A minibinder at the strand edge of a Fur family regulator

A lysine stands out among the largely nonpolar residues of a binding site on the Fur family transcriptional regulator from Sulfolobaceae. It lies at one end of a strand and offers a partner both a positive charge and backbone hydrogen bonds.

Target sequence: MEVELANILRSHGLKVTPQRLSILRILYKGGHFSGEQIYNELKKSEPSISLSTVYNTLNSLTEAGILNAFEINGITWYEIKRDLHINVYCQDTNQIIDITNIDLKFLYEELEKMGIYTKTLNIVAIAECSKLLRENQIGTS

Starting minibinder, 81 residues: MRRRGFIVLLIAIDYIDRRRDGEDVTLYLIPRRPAPLSRESLEELLREAMEDLRRMVESGTLLEESRERRREYRRFMRERR

In silico complex, binder last:
């Protein structure tokens, strides 16, 4: 894990620092985290860390292409960057889940045909996900 | 009877508008329907969003409609509280 995370940082042009590794460890468990959630988790092992250091580190990782960031209800959420997918905010459970079994490449193609050359593309669904575990048609974790 | 099972899809597209001296633009597409969460429903909403986008490009109303759709999204989220 630590060697793999360090290699990810170096391959994206970033120096390896303890803060960057600690944030990647949190996010590589999978899932979505707000900056405040990451800050609260880091304080457990680094009590002197500041909120500004956390956000500066998150911004650096996002600009380097390691993280993806998106906003739901005024909160910025972070995840490990990967192929375009749909993030679902479940209004009934307050959870965020991923949908990765839909081919989304056509979106870039359609946008380019319209003369739209995207910098970023974020897709967020807001839905009720009750019984998600029982009907689980969109992915299991 | 009620709106349970609604899907709202927020598509945010950040691009550089060549017609406006290279300004960053965020385009919002917000299709929705009364449907359960499913892959099929999401695929239908994506196709609907692209059709709407094509119409907006052809009519030259892209930026105006994007701003209106963001306001609609914000109003929709307030009403669900």
């Amino acid at each position: 894990m630590e060697v793999e995370l360090a290699n990810i940082l170096r391959s994206h042009g970033l120096k390896v620092t303890p803060q960057r590794l600690s944030i990647l460890r949190i996010l590589y468990k999978g899932g979505h985290f707000s900056g405040e959630q990451i800050y609260n988790e880091l304080k457990k092992s680094e009590p002197s860390i500041s909120l500004s250091t956390v956000y500066n580190t998150l911004n650096s990782l996002t600009e380097a292409g390691i993280l993806n960031a998106f906003e739901i209800n005024g909160i910025t959420w972070y995840e490990i960057k990967r192929d375009l997918h749909i993030n679902v905010y479940c209004q009934d459970t307050n959870q965020i889940i991923d949908i990765t079994n839909i081919d989304l490449k056509f979106l870039y193609e359609e946008l380019e045909k319209m003369g739209i050359y995207t910098k970023t593309l974020n897709i967020v669904a807001i839905a009720e996900c009750s019984k998600l575990l029982r009907e689980n048609q969109i992915g299991t974790s | 009877m009620r709106r349970r099972g609604f899907i709202v899809l927020l598509i945010a597209i950040d691009y550089i508008d060549r017609r406006r001296d290279g300004e960053d633009v965020t385009l919002y597409l917000i299709p929705r329907r009364p449907a359960p969460l499913s892959r099929e429903s999401l695929e239908e909403l994506l196709r609907e969003a692209m059709e709407d986008l094509r119409r907006m490009v052809e009519s030259g109303t892209l930026l105006e409609e994007s701003r209106e759709r963001r306001r609609e999204y914000r109003r929709f989220m307030r009403e669900r509280r």

All structures and binding effects here come from computed models of the complex, not from measurement.

In the starting model, the binder's first strand pairs with the target strand from Lys119 to Ile126. Its first helix covers a nonpolar surface that includes target Ile102, Leu107 and Met114, and its second helix rests on target Ile126. Below, residues belong to the binder unless assigned to the target. Each mutant is compared with the parent sequence, the best design so far, which changes only when a mutant improves on it.

Phenylalanine in place of Val8 leaves predicted affinity about the same. Val8, in the first strand, makes a backbone hydrogen bond with target Ile126, whereas phenylalanine finds no lasting partner. The contacts do not explain why this loss is tolerated.

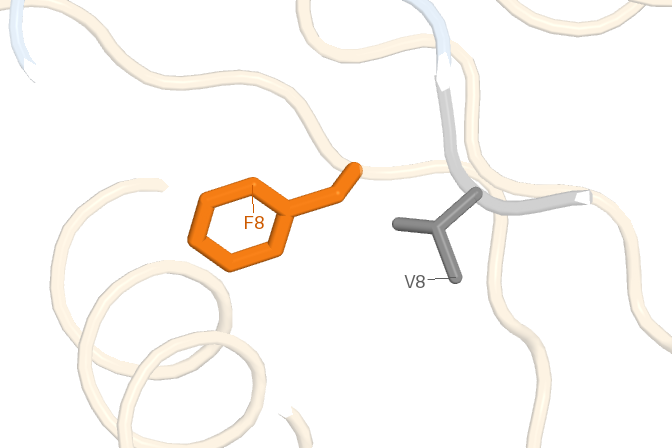
Phenylalanine (orange) in place of Val8 (gray), with the old binder overlaid on the new pose; target residues, blue in other close-ups, are too distant to appear. The close-ups each come from a single predicted structure, whose polar contacts are dashed; the description keeps to bonds found in a majority of the models.

Lysine in place of Asp14, with asparagine in place of Arg80, is expected to enhance affinity, and both enter the parent sequence. Position 14 keeps its backbone bonds to target Lys119 and Thr120. Asn80, in the second helix, gives up a salt bridge to target Glu128 and a hydrogen bond to target Gln91, while Leu46 gains contact with target Leu107. Neither replacement can be credited alone.

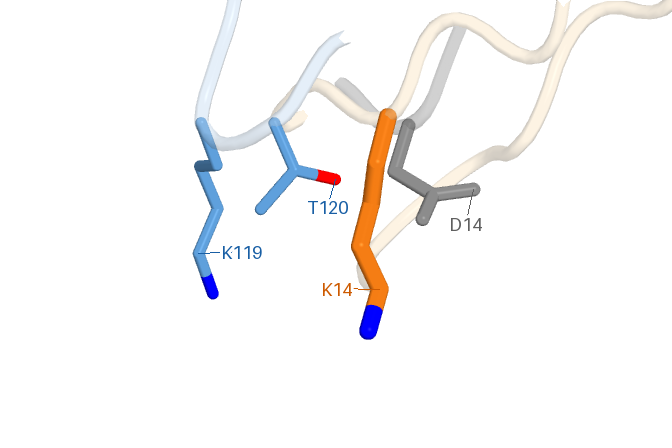
Lysine in place of Asp14, beside target Lys119 and Thr120.

With glutamate in place of Leu9 and aspartate in place of Arg39, predicted affinity is lower. Position 39 still meets target Ile102, but position 9 leaves target Ala125, and the binder moves, losing strand pairing at Val8, Leu10 and Ala12. A carboxylate probably suits this nonpolar spot poorly, although Asp39 may contribute.

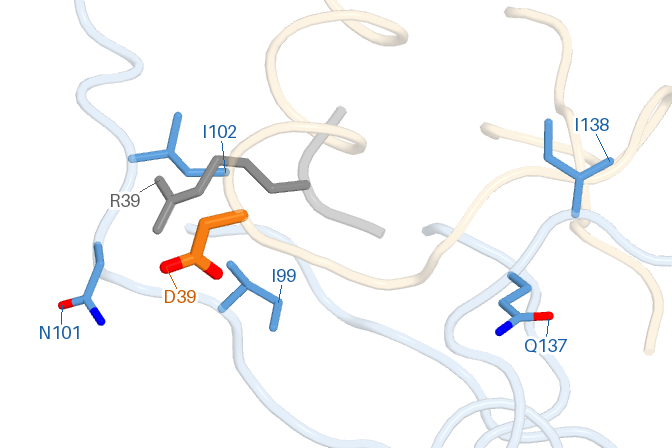
Aspartate in place of Arg39, near target Ile99, Asn101 and Ile102.

Methionine in place of Leu42 and proline in place of Val57 give a much poorer predicted binder. Both lie in the first helix. Position 42 trades target Ile102 for Ala125, position 57 loses target Met114, and the binder settles elsewhere. Proline, which lacks an amide hydrogen, may disturb the helix.

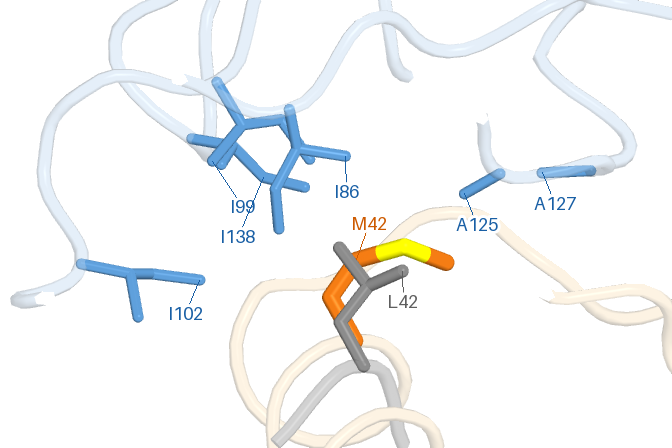
Methionine in place of Leu42, among target Ile86, Ile99, Ile102 and Ala125.

Phenylalanine in place of Arg3, with tyrosine in place of Leu46, is expected to reduce affinity sharply. Loop position 3 only grazes target Gln91 either way. Tyr46 keeps target Leu107 and Ile123 and adds Leu104 and Phe106, but the binder's Leu9, Ile13 and Leu42 each lose a partner. The bulky ring may wedge neighbouring surfaces apart.

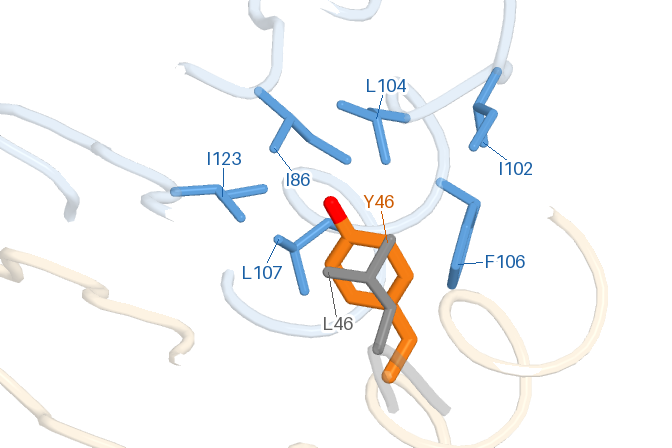
Tyrosine in place of Leu46, among target Leu104, Phe106, Leu107 and Ile123.

Isoleucine in place of Met50 makes little difference to predicted affinity. Both lie against target Leu107 and Glu110, suggesting that this helical position accepts nonpolar groups of different shapes.

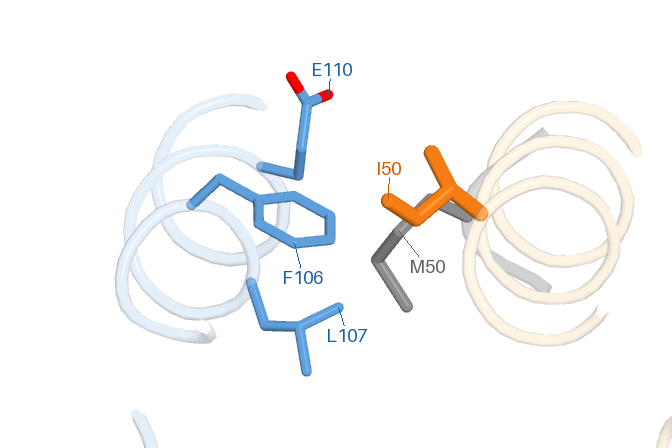
Isoleucine in place of Met50, near target Phe106, Leu107 and Glu110.

The mutant with valine in place of Ile7 and aspartate in place of Ala12 is a poorer predicted binder. Position 7 remains marginal and position 12 keeps its backbone bond to target Asn122, but Ile13 loses target Leu111 and Leu42 loses target Ile99. The new charge may unsettle nearby packing, though its effect is not isolated.

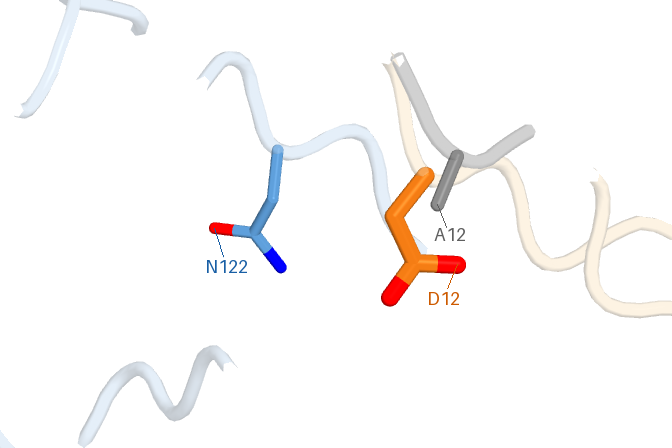
Aspartate in place of Ala12, beside target Asn122.

Lysine in place of Arg3 and tryptophan in place of Tyr73 lower predicted affinity. Position 3 loses its faint contact with target Gln91. Tyr73 only brushes target Glu71 in the parent, whereas tryptophan rests on target Ile126. The binder is displaced, however, and lost contacts with target Ile99, Thr118 and Lys119 may outweigh that gain.

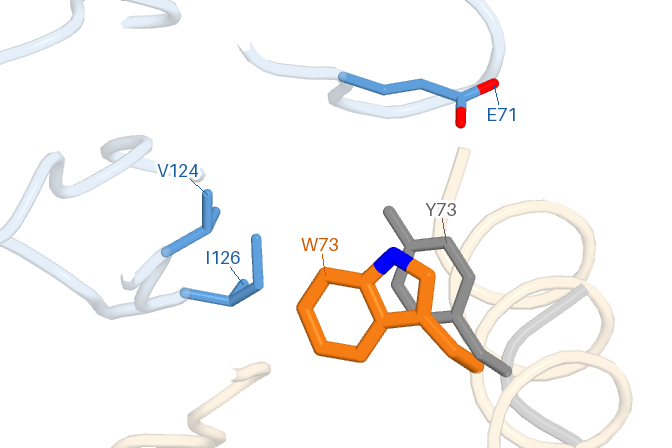
Tryptophan in place of Tyr73, near target Glu71, Val124 and Ile126.

Leucine in place of Ile11, with arginine in place of Pro36, is expected to reduce affinity. Leu11 keeps target Ile123 and adds Leu121, while loop position 36 loses a slight contact with target Lys131. These small changes do not account for the decline.

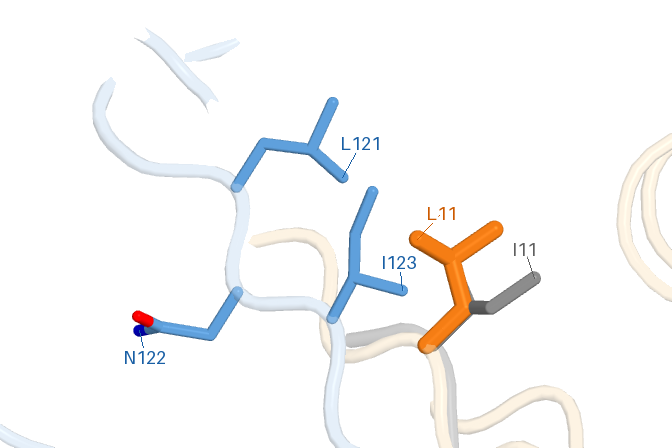
Leucine in place of Ile11, beside target Leu121, Asn122 and Ile123.

With leucine in place of Arg54, predicted affinity is essentially unchanged. The salt bridge to target Glu110 disappears, but contact with target Met114 survives, so the ion pair seems dispensable.

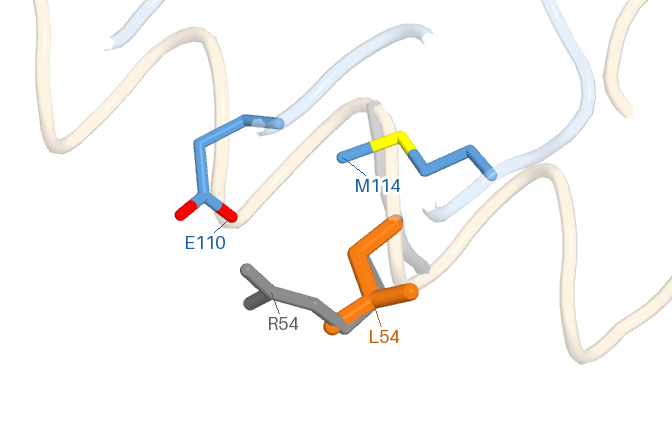
Leucine in place of Arg54, near target Glu110 and Met114.

Leucine in place of Ile7 gives a better predicted binder and is carried forward. Isoleucine only skims target Ile126 and Ala127. Leucine fits against both, reaches target Gln91 and Glu128, and forms a backbone hydrogen bond with target Ile126. Moving the branch point away from the backbone may let the strands draw together here.

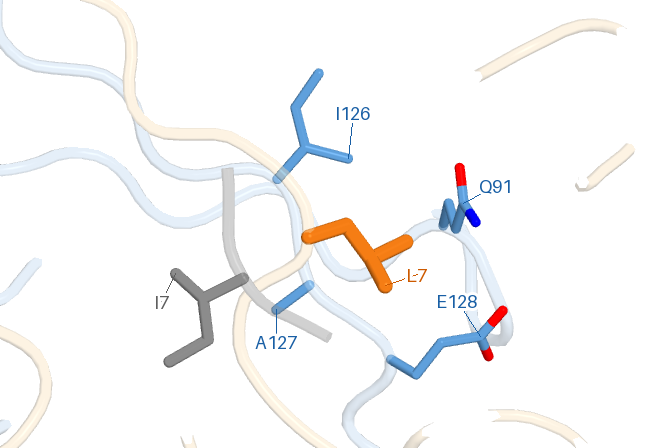
Leucine in place of Ile7, among target Gln91, Ile126, Ala127 and Glu128.

Leucine in place of Ile11, now on its own, lowers predicted affinity. Light contacts with target Leu121 and Asn122 vanish, and the binder repositions, unpairing Val8 and Leu10. Isoleucine's preference for strand geometry may matter here, which would also fit the earlier mutant containing Leu11.

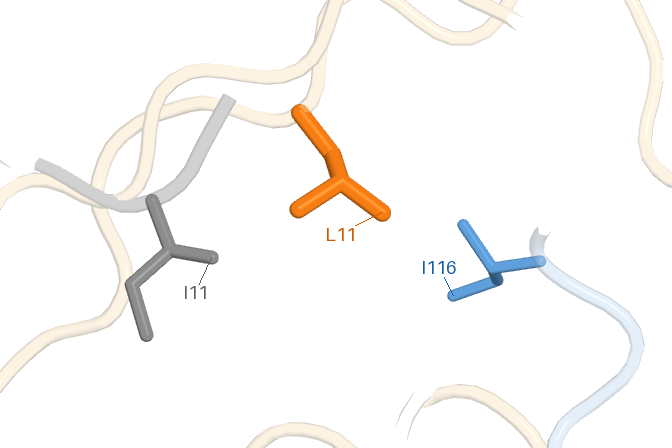
Leucine in place of Ile11, with target Ile116 and the old binder overlaid on the new pose.

Alanine in place of Lys14 is expected to reduce affinity. Lysine lies along target Lys119 and pairs with the backbone there and at Thr120. Alanine holds neither, and in a rearranged complex Glu23 bonds to target Tyr117 and Lys119. A side chain longer than a methyl group may help keep the strands aligned.

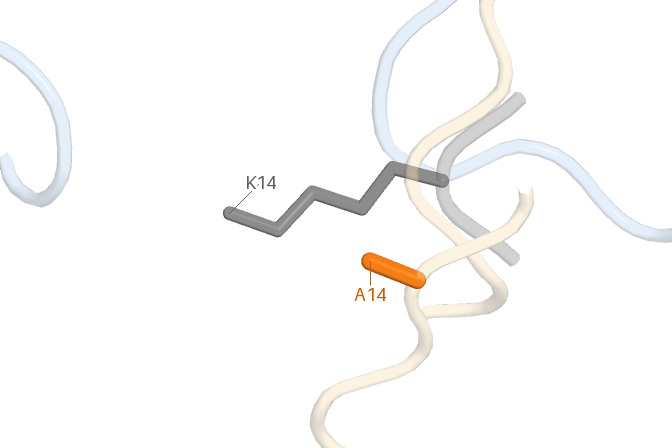
Alanine in place of Lys14, with the old binder overlaid on the new pose and no target residue in range.

With histidine in place of Leu7 and alanine in place of Leu10, predicted affinity is higher, and both join the parent sequence. The positions keep their backbone bonds to target Ile126 and Val124, respectively, but shed their side-chain packing. Meanwhile Arg2 reaches target Gln91 and forms a salt bridge with target Glu128, perhaps using room vacated by Leu7. The share due to each replacement is unknown.

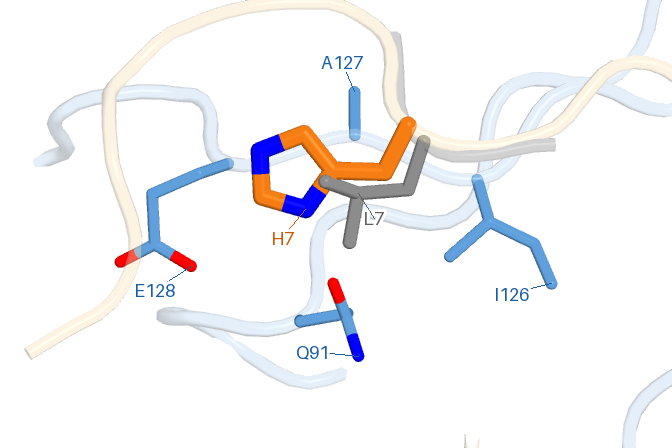
Histidine in place of Leu7, near target Gln91, Ile126, Ala127 and Glu128.

Glutamate in place of Lys14 and valine in place of Ile16 leave predicted affinity much as it was. The backbone of position 14 moves from target Lys119 and Thr120 to Asn122, and the residue also bonds to target Glu71. Loop position 16 leaves target Tyr117 and takes over the vacated pairing, which may compensate for the slip.

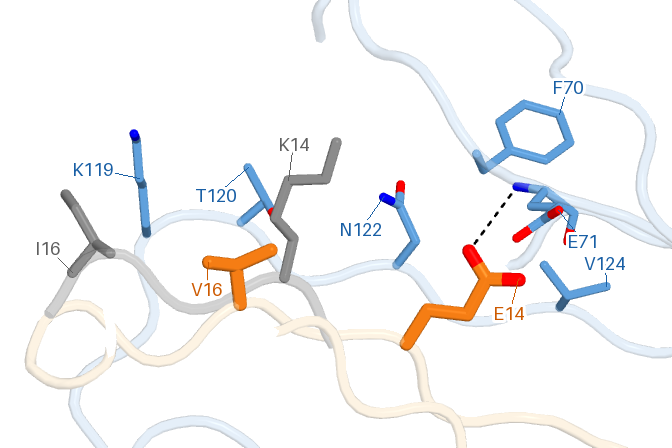
Glutamate in place of Lys14 and valine in place of Ile16, near target Glu71, Lys119, Thr120 and Asn122, with the old binder overlaid.

Glutamate in place of Lys14, combined with glutamine in place of Leu53, makes a far poorer predicted binder. Position 14 again pairs with target Asn122, the strand changes register, and Arg2 loses its salt bridge. Gln53 still touches target Met114. Since Glu14 is tolerated alongside Val16, the polar amide on a nonpolar patch may be responsible, alone or in combination.

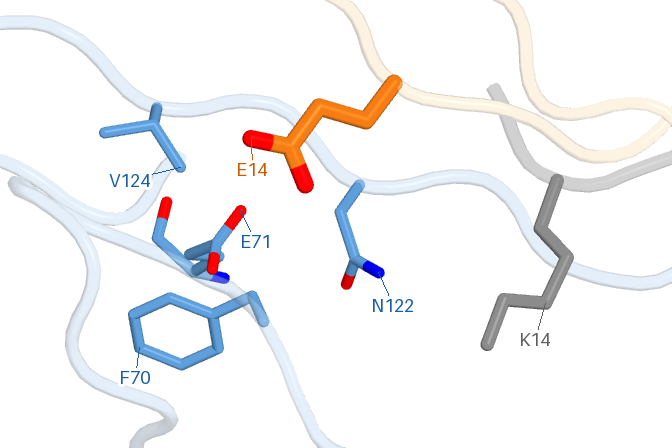
Glutamate in place of Lys14, near target Phe70, Glu71, Asn122 and Val124, with the old binder overlaid.

Glutamate in place of Lys14 with proline in place of Ile16 is expected to reduce affinity greatly. Both positions disengage from the target stretch between Tyr117 and Thr120, Glu23 pairs there instead, and Arg2 loses its partners. Unlike valine, proline cannot donate a backbone hydrogen bond, which plausibly prevents the compensation seen with Val16.

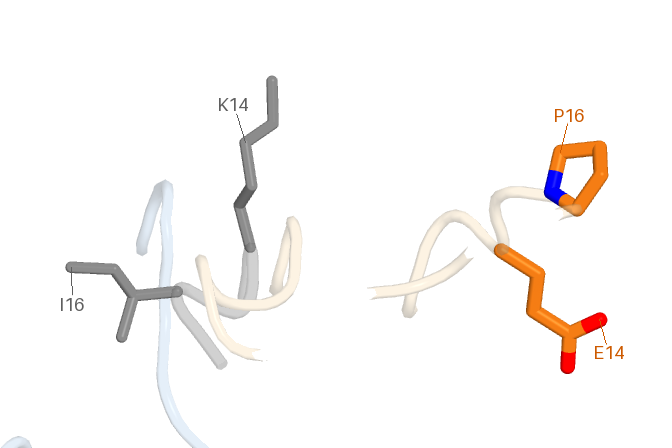
Glutamate in place of Lys14 and proline in place of Ile16, with the old binder overlaid and no target residue in range.

The best design overall carries His7, Ala10, Lys14 and Asn80. It is a far better predicted binder than the starting design, and its interface is modelled with confidence.

Final sequence: MRRRGFHVLAIAIKYIDRRRDGEDVTLYLIPRRPAPLSRESLEELLREAMEDLRRMVESGTLLEESRERRREYRRFMRENR

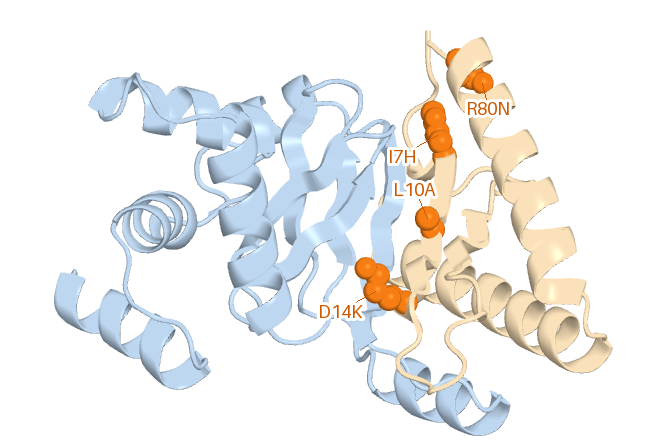
The final complex, with the target pale blue, the binder pale orange and side chains that differ from the start as orange spheres.

The predictions favor a binder that pairs its backbone, from position 5 to 16, along the target from Glu128 to Tyr117. Within that stretch they prefer leucine at 7, or better still histidine there with alanine at 10, along with isoleucine over leucine at 11 and lysine over alanine at 14. Position 16 appears to need a free backbone amide, and Arg2 can add a salt bridge to target Glu128.

On the first helix, the models favor medium-sized nonpolar side chains at 42, 46, 50, 53 and 57, facing target Ile99, Ile102, Ile123, Leu107 and Met114, while the charge at 54 is optional. Judging from paired replacements, the features to avoid are proline at 16 or 57, acids at 9 or 12, a polar group at 53, and larger aromatic side chains at 46 or 73. Added contacts tend to count for little in the predictions when the strand pairing or neighbouring packing gives way.